The target is a helix-turn-helix transcriptional regulator from Pseudomonas.

Target sequence: VFAALDEHPDALRRDDALYGLVATLAEVCQPWPSRGRVDFGAALRAREYLEDNLDQAVTLDDLARCAGRDRWSLSRDFRAYFGTSPHRYQTLRRLDRVRLQVRLGVGLVQAAVEAGFYDQSHMTRHFRQAFGIAPARWFTGLAAAPGSPGLGGGSRPER

Starting antibody Fv, with heavy (HC) and light (LC) chains each numbered sequentially: VH: QVQLVQSGAEVKKPGSSVKVSCKASGYTFTDYNISWVRQAPGQGLEYLGYIIPVNDVTNYNDKFKGRVTITADKSTSTAYMELSSLRSEDTAVYYCARDRSSKSYTGMDVWGQGTMVTVSS VL: DVVMTQSPLSLPVTLGQPASISCRSSQSLLEDDEYTELYWFQQRPGQSPRRLIYKVSNRDSGVPDRFSGSGSGTDFTLKISRVEAEDVGVYYCMQGAEQPPTFGQGTKLEIK

Co-folded model of the target and the binder:
């Protein structure tokens, strides 16, 4: 079934474990024949650009230029590889940054702005959508329940 | 001021090709895309394709696949659209439009004046 | 292709009165809650199209505030709070979310 995942735990990086496996499987399969081939290399280049520019405004056209794809093909490539849009991906990664910064003692307002949100209210709306509760309650709950899993899955982020 | 100036009207025979130019000024040409749209007389608007001038990546509407070629010359800040195997139903005004890539908006924010292409025997 | 359907196709309006133009897409244009690739253009007689509204509700520079856009999902509206003589022309919605980008049929606005 999924014995291959269990057999390669050391080869997987926590932050990219799922996406790396999906990329490997997609290279073997040919998942999108109907509108043209999916270019997972372009999706990976776009992800790298987003990761390097998380706190900056990044448009789909910026990603298309860096990935060497038209904007619609890039959007399709990215969704096929990562299961979400580039904008949603960036938002979730910004929220990961906020969670890390608050755990390191940075206040919510500063963490939100430094992660690239317009203000704390903007960040709070997305945080609630992603996690189901407000940031303040989440961090209170995290402090009261040490060891809660992050977005990284079943292992504690020790980086 | 941002401006797109297109080449003049053309009269063509069926089966021939037409190449329309679109010269950009007032902005950094390679920072934006150029889209092409046409409008048959008395009809609505129809997308043909676009180009990313910095790396020449193109996208074409499948309806015109094989007949439309879009190119850009960075040294002259000019985009070109060539439509081959012309038919009478290709009679239309052809527009180029700039796709703004800034955070706040996208889509065809500046349009050329249009180029009438007439295909008749 | 995503079909954009405008209503009405012809819109005679008394000067100074409000006007409303509907645009419906054949599938949802909602990509994320914050961004929807829906645009409105004005084409005055004998002129090139001019963009009025980008991303549903954002007015372009130089567009009077009597123009407003709204909507989500599949249903979008352009409103003119008080029609002026210079507003005569054809109005088009366009979606850019799916290739190819597609336009509505156009709504011809005229003064009665």
């Amino acid at each position: 079934v999924f014995a291959a995942l269990d057999e390669h735990p050391d080869a997987l990086r926590r932050d990219d474990a799922l996406y790396g496996l999906v990329a490997t499987l997609a290279e073997v399969c040919q998942p999108w024949p109907s509108r043209g081939r999916v270019d997972f290399g372009a999706a990976l280049r776009a992800r790298e650009y987003l990761e390097d520019n998380l706190d900056q405004a990044v448009t789909l056209d910026d990603l298309a230029r860096c990935a060497g794809r038209d904007r619609w093909s890039l959007s399709r490539d990215f969704r096929a590889y990562f299961g979400t849009s580039p904008h949603r991906y960036q938002t979730l990664r910004r929220l990961d940054r906020v969670r890390l910064q608050v755990r390191l003692g940075v206040g919510l307002v500063q963490a939100a702005v430094e992660a690239g949100f317009y203000d704390q209210s903007h960040m709070t709306r997305h945080f609630r959508q992603a996690f189901g509760i407000a940031p303040a309650r989440w961090f209170t709950g995290l402090a009261a329940a040490p060891g809660s899993p992050g977005l990284g899955g079943g292992s504690r982020p020790e980086r | 001021q941002v401006q797109l100036v297109q080449s003049g009207a053309e009269v063509k025979k069926p089966g021939s090709s037409v190449k329309v130019s679109c010269k950009a000024s007032g902005y950094t040409f390679t920072d934006y895309n150029i889209s092409w749209v046409r409008q048959a007389p008395g009809q609505g608007l129809e997308y043909l394709g676009y180009i990313i001038p910095v790396n020449d990546v193109t996208n074409y509407n499948d309806k015109f696949k094989g007949r439309v070629t879009i190119t850009a010359d960075k040294s002259t800040s000019t985009a070109y659209m060539e439509l081959s195997s012309l038919r009478s139903e290709d009679t239309a005004v052809y527009y180029c439009a700039r796709d703004r890539s800034s955070k706040s908006y996208t889509g065809m924010d500046v349009w050329g004046q249009g180029t009438m292409v007439t295909v008749s025997s | 292709d995503v079909v954009m359907t405008q209503s009405p196709l012809s819109l005679p309006v008394t000067l100074g009165q409000p006007a409303s133009i509907s645009c419906r897409s054949s599938q949802s244009l909602l990509e994320d809650d914050e961004y929807t690739e829906l645009y409105w253009f004005q084409q005055r007689p004998g002129q090139s199209p001019r963009r009025l509204i980008y991303k549903v509700s954002n007015r372009d520079s130089g567009v009077p505030d009597r123009f407003s856009g709204s909507g989500s999902g599949t249903d979008f509206t352009l409103k003119i709070s008080r029609v002026e003589a210079e507003d005569v022309g054809v109005y088009y919605c366009m979606q850019g979310a799916e290739q190819p980008p597609t336009f509505g049929q156009g709504t011809k606005l005229e003064i009665k």

All structures and binding effects described here come from computation rather than measurement.

## Design 1: HC I52→Q

Following HC I52→Q, the complex is predicted to be more stable than the starting one. The isoleucine in CDR-H2 rests against target A64, whereas glutamine lies along target R65 and hydrogen-bonds to the backbone of target R69. Reaching that loop backbone probably outweighs the loss of a bond between the HC D31 backbone and target R65. This design becomes the current lead.

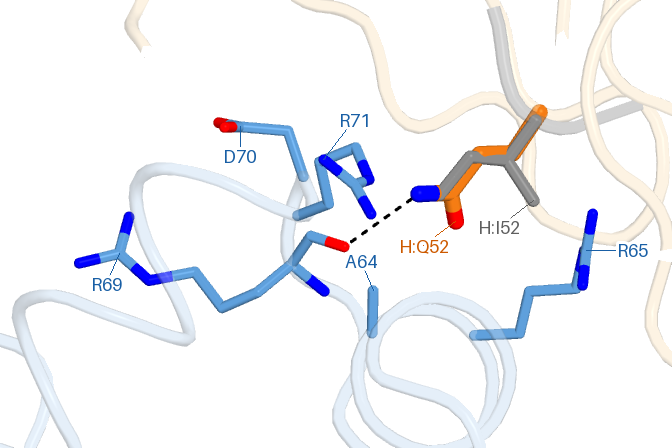
HC I52→Q near target A64, R65 and R69, with the old side chain gray, the new one orange and target residues blue. These views use one predicted model apiece and draw its polar contacts as dashes; only those that persist from model to model count as bonds in the text.

## Design 2: HC V57→Q

Following HC V57→Q, the modelled complex shows severely impaired binding. This CDR-H2 valine sits against the target's G68, R69 and D70 loop, which may favor a compact, nonpolar neighbor. The variant cannot be placed reliably, so the glutamine's contacts are unknown. Valine stays.

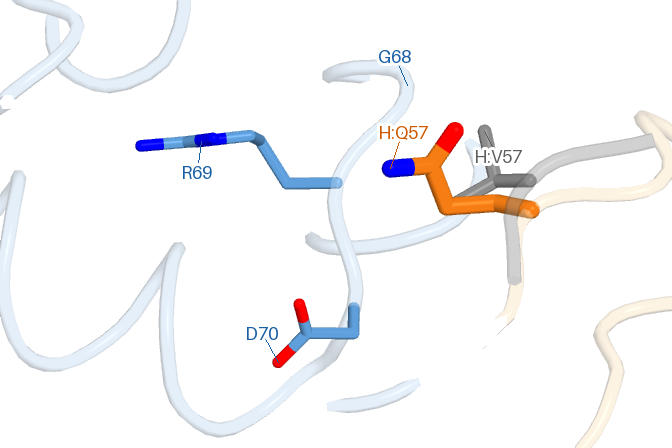
HC V57→Q beside target G68, R69 and D70.

## Design 3: HC R100→G + HC S101→D

With HC R100→G + HC S101→D, the binder is predicted to grip the target better. The CDR-H3 arginine touches target D61 and R71, putting two positive charges close together. Glycine removes that pairing and keeps the backbone bond to target R65, while the new aspartate only grazes target T59 and R65.

Nearby, HC D31 regains its bond to target R65, HC N33 bonds to target D61, and HC Y50 gains packing against target R71. Relief of repulsion and crowding is a plausible cause, though neither swap is tested alone. Both join HC Q52 in the current lead.

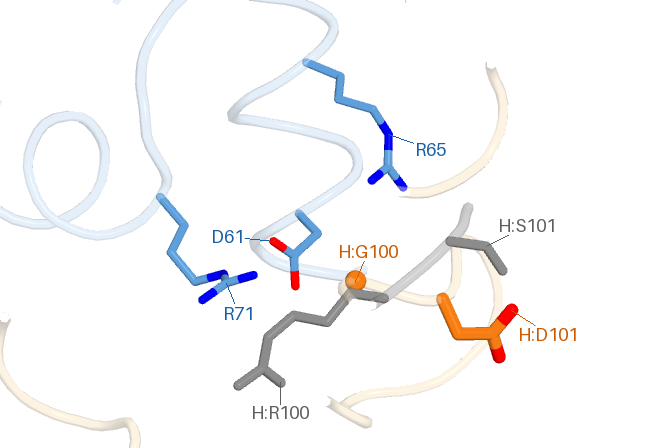
HC R100→G + HC S101→D with target D61, R65 and R71.

## Design 4: HC S104→D + LC Q99→G

Predicted affinity for HC S104→D + LC Q99→G is essentially unaltered. In CDR-H3, aspartate gives up serine's faint contact with target T59, and in CDR-L3, glycine loses most of glutamine's packing against target W72. HC Y105 also drops its bond to the target V58 backbone. These contacts appear dispensable, but without a gain neither swap is kept.

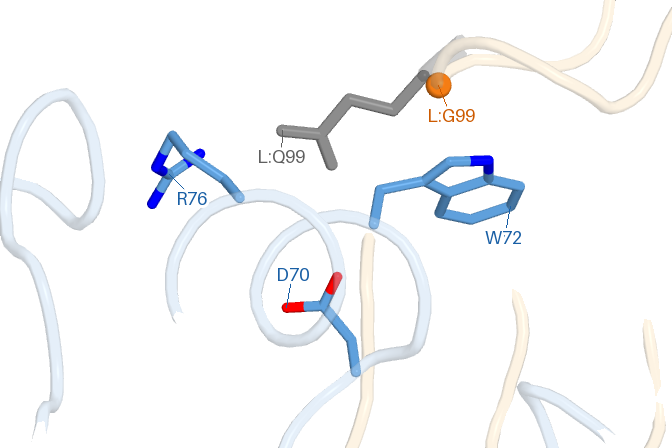
LC Q99→G near target D70, W72 and R76.

## Design 5: LC G96→S

Under LC G96→S, computed affinity holds steady. This CDR-L3 position bonds to target W72 through its backbone, which serine can do as well as glycine. Contacts of HC Y105 with target V58 and LC D32 with target H87 are reduced at no evident cost. The current lead stands.

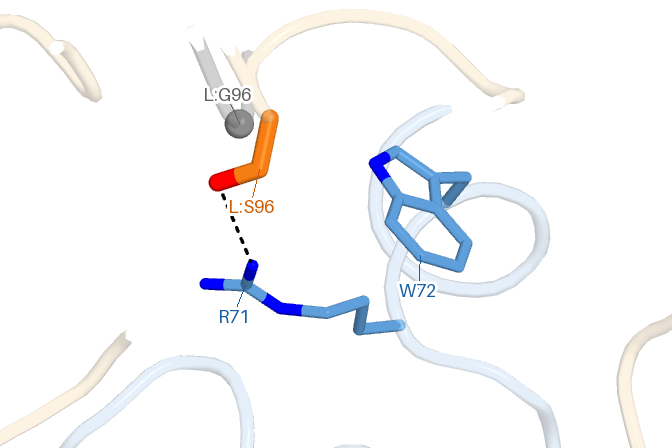
LC G96→S beside target R71 and W72.

## Design 6: LC D33→N

With LC D33→N, the binder is expected to bind about as tightly. The CDR-L1 aspartate hydrogen-bonds to target Q129, while asparagine finds no lasting partner, and the same two outlying contacts fade as in design 5. The bond to target Q129 seems to contribute little. The swap is set aside.

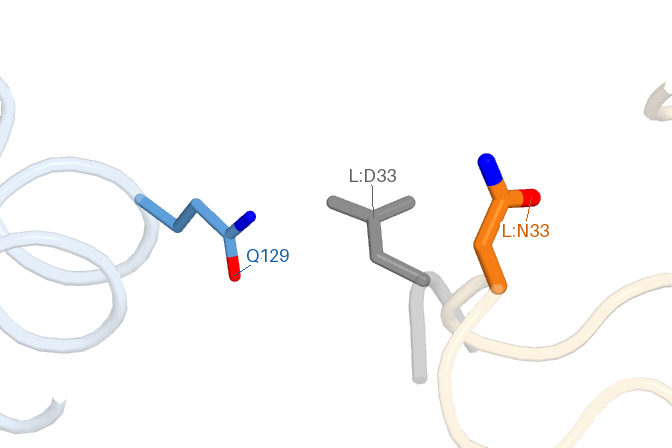
LC D33→N with target Q129.

## Design 7: HC G100→R + LC Q99→F

Following HC G100→R + LC Q99→F, the complex is predicted to be far less stable. The restored arginine forms a salt bridge with target D62 but sits near the positive target R65, and glycine's backbone bond is gone. Target R65 also loses its contacts with HC N33 and HC Q52, although HC T30 and HC N59 gain hydrogen bonds to the target.

Phenylalanine lies against target W72 much as glutamine does. Disruption around target R65 is thus the likelier cause, but the swaps cannot be separated, and both are dropped.

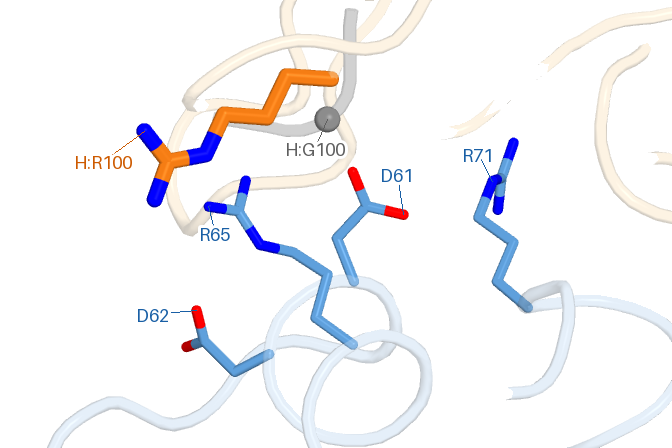
HC G100→R among target D61, D62, R65 and R71.

## Design 8: HC N33→D

Following HC N33→D, the modelled complex shows roughly unchanged binding. The CDR-H1 asparagine hydrogen-bonds to both target D61 and R65. Aspartate makes a salt bridge with the arginine but faces a like charge in target D61, so attraction and repulsion may cancel. Asparagine stays.

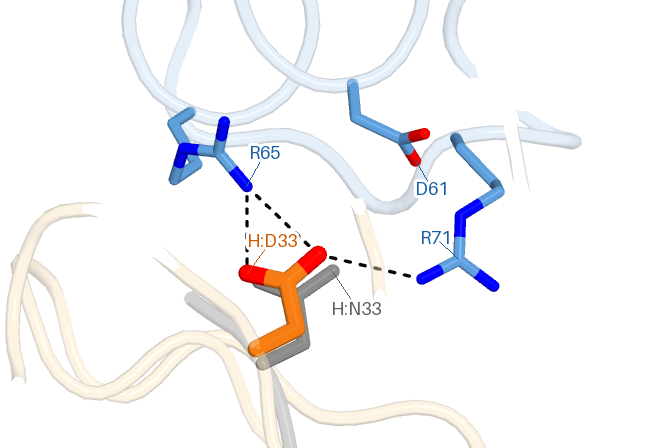
HC N33→D near target D61, R65 and R71.

## Design 9: LC E31→P

With LC E31→P, the binder's predicted grip is about the same. Proline gives up the CDR-L1 glutamate's packing and salt bridge with target R79, and LC E34 loses its bond to target H122, among other losses. Such polar contacts may be worth little where water competes for them. The swap is not retained.

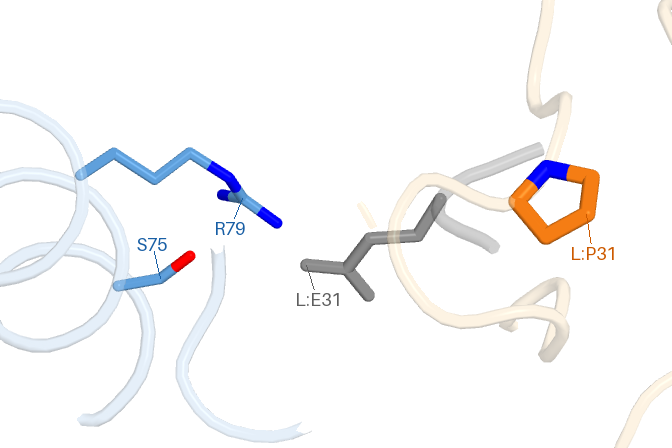
LC E31→P near target S75 and R79.

## Design 10: HC S104→N

For HC S104→N, computed affinity is effectively unaltered. Serine and asparagine both merely brush target T59. Neighboring HC Y105 loses its hold on target V58 and T59, suggesting that this stretch of CDR-H3 bears little load. The current lead is unchanged.

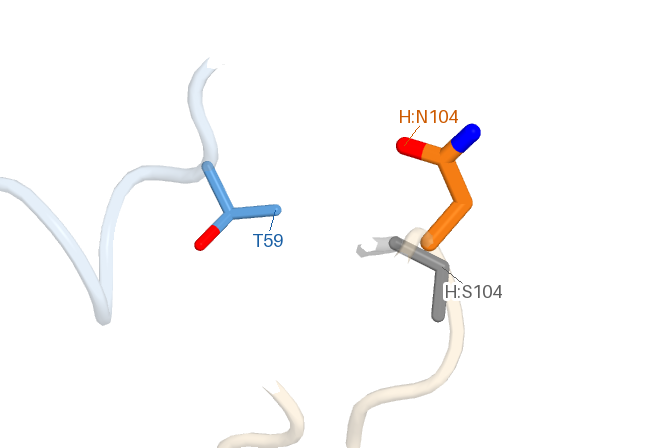
HC S104→N beside target T59.

## Design 11: HC V57→R + LC Q99→Y

Under HC V57→R + LC Q99→Y, predicted affinity goes down sharply. The original residues cover the target's G68 to D70 loop and W72, respectively, but no dependable structure emerges to show what replaces those contacts. The resemblance to design 2 points to the loss of valine, without clearing the tyrosine. Neither swap is kept.

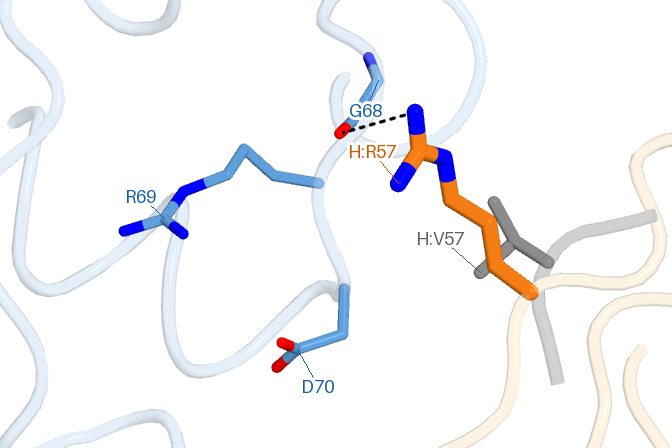
HC V57→R with target G68, R69 and D70.

## Design 12: HC N33→D + LC D33→N

With HC N33→D + LC D33→N, the binder is expected to bind about as tightly as the current lead. HC D33 again sits between attraction to target R65 and repulsion from target D61. LC N33 lets go of target Q129, and HC Y50 loses packing against target R71. Two individually neutral swaps remain neutral together and are left out.

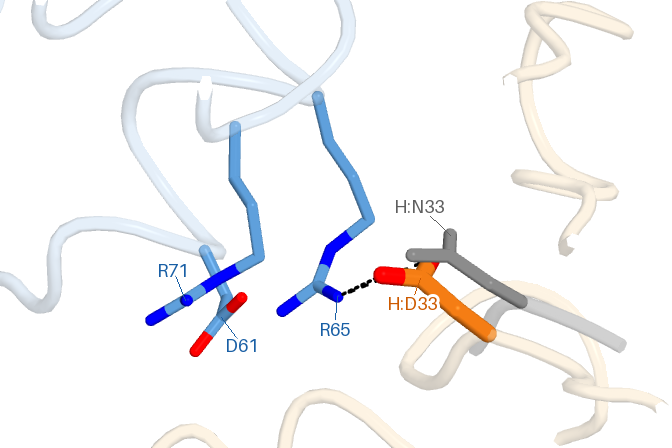
HC N33→D among target D61, R65 and R71.

## Design 13: HC N33→Q + HC S102→D

Following HC N33→Q + HC S102→D, the modelled complex is less stable. Glutamine preserves the bonds to target D61 and R65, while the CDR-H3 aspartate loses serine's light contacts with target T59, D62 and R65. The bonds from HC G100 to target R65 and from HC Y105 to target V58 also disappear. Either the longer amide or the added charge could be shifting CDR-H3. Both swaps are dropped.

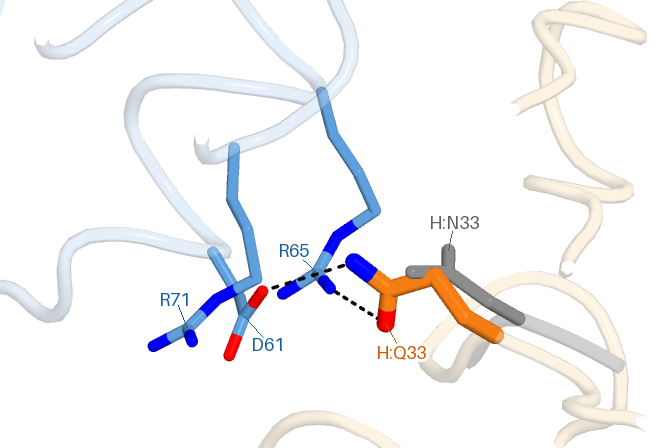
HC N33→Q near target D61, R65 and R71.

## Design 14: HC N55→I + LC Q99→S

Following HC N55→I + LC Q99→S, the complex shows impaired binding in the prediction. Isoleucine in CDR-H2 touches target R65 and G68 but cannot reproduce asparagine's hydrogen bond to the target R65 backbone. HC D31, HC N33 and HC Q52 each lose a contact with that arginine too. Serine still meets target W72, so the damaged polar network is the more plausible explanation. Neither swap carries forward.

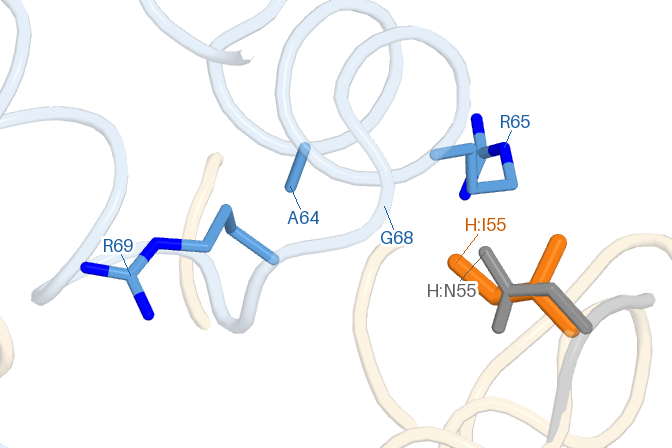
HC N55→I beside target A64, R65, G68 and R69.

## Design 15: HC Y50→D + HC S104→H

With HC Y50→D + HC S104→H, the binder is predicted to grip the target worse. The CDR-H2 tyrosine spans target D70, R71 and W72 and bonds to the target R71 backbone, whereas aspartate hardly reaches target W72. Histidine, like serine, only skims target T59. Since HC 104 tolerates other swaps, the missing ring probably explains the decline. The current lead stays.

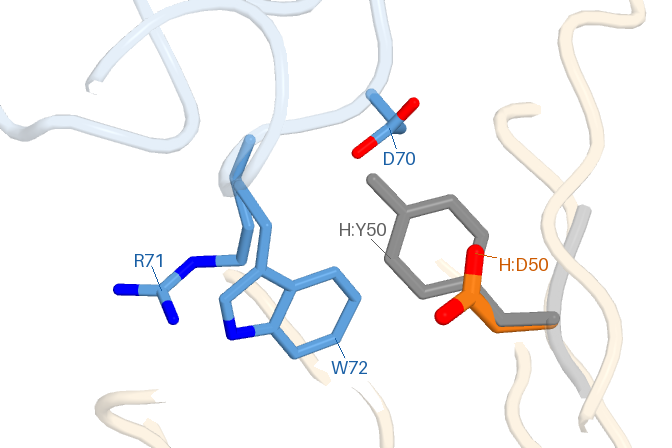
HC Y50→D with target D70, R71 and W72.

## Design 16: HC Y50→Q + HC D99→W

Predicted affinity for HC Y50→Q + HC D99→W is about level with the current lead. Of the tyrosine's contacts, glutamine retains only target W72. In CDR-H3, however, tryptophan replaces an aspartate with no stable partner, lying against target R71 and W72 and bonding to target D61. One aromatic ring may be compensating for the other. The pair is not adopted.

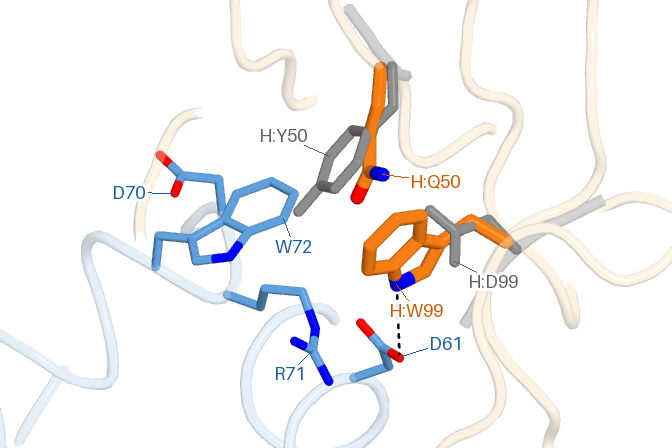
HC Y50→Q + HC D99→W among target D61, D70, R71 and W72.

## Design 17: HC V54→W

Under HC V54→W, computed affinity goes down. Both side chains rest on target R65 from CDR-H2, but with tryptophan, adjacent HC N55 loses its bond to that residue's backbone. HC Y105 and LC D32 also shed contacts, though those losses are tolerated elsewhere. The bulky ring probably displaces its neighbor, and valine stays.

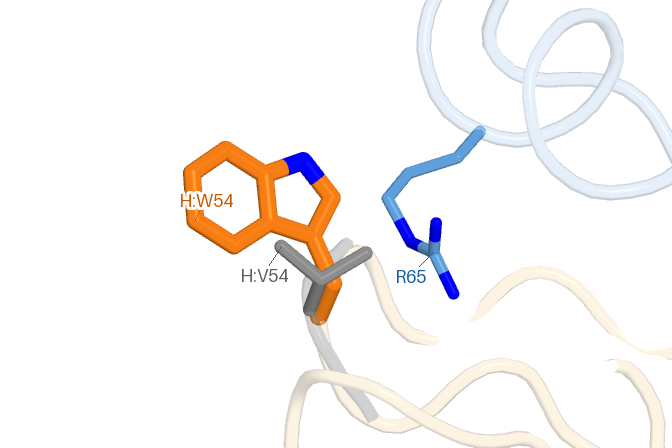
HC V54→W beside target R65.

## The resulting binder

The best overall is design 3, carrying HC I52→Q + HC R100→G + HC S101→D. It is predicted to bind far better than the starting antibody, with moderate confidence in the modelled interface.

Final sequence: VH: QVQLVQSGAEVKKPGSSVKVSCKASGYTFTDYNISWVRQAPGQGLEYLGYIQPVNDVTNYNDKFKGRVTITADKSTSTAYMELSSLRSEDTAVYYCARDGDSKSYTGMDVWGQGTMVTVSS VL: DVVMTQSPLSLPVTLGQPASISCRSSQSLLEDDEYTELYWFQQRPGQSPRRLIYKVSNRDSGVPDRFSGSGSGTDFTLKISRVEAEDVGVYYCMQGAEQPPTFGQGTKLEIK

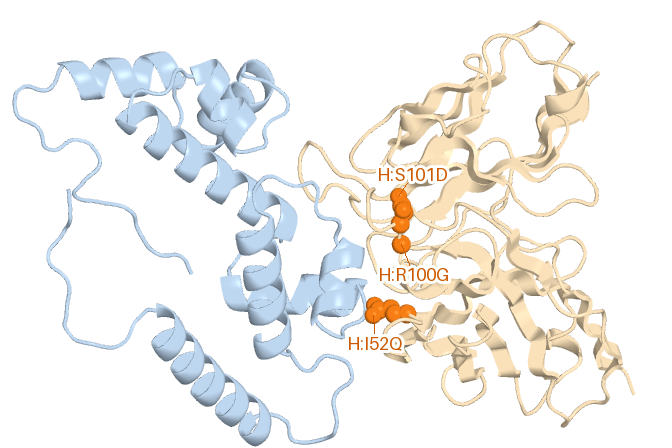
The final complex, with the target pale blue, the binder pale orange and the side chains changed from the start as orange spheres.

## What this target wants

The predictions favor a close heavy-chain fit around target D61, R65 and the stretch from G68 to W72. Amides at HC Q52 and HC N55 bond to the target backbone, while HC N33 bridges the opposite charges of target D61 and R65. Compact nonpolar side chains suit HC 54 and especially HC 57. Target R71 and W72 appear to want an aromatic partner, supplied by HC Y50 or possibly by tryptophan at HC 99. In CDR-H3, HC G100 with HC D101 is the favored pair.

The predictions argue against long polar residues at HC 57 and bulk at HC 54. Paired swaps suggest, less firmly, avoiding arginine at HC 100, a nonpolar residue at HC 55 and uncompensated loss of the HC Y50 ring. Swaps at HC 104, LC 31, LC 33 and LC 96 can leave predicted binding about level, so those positions look like places with room to vary.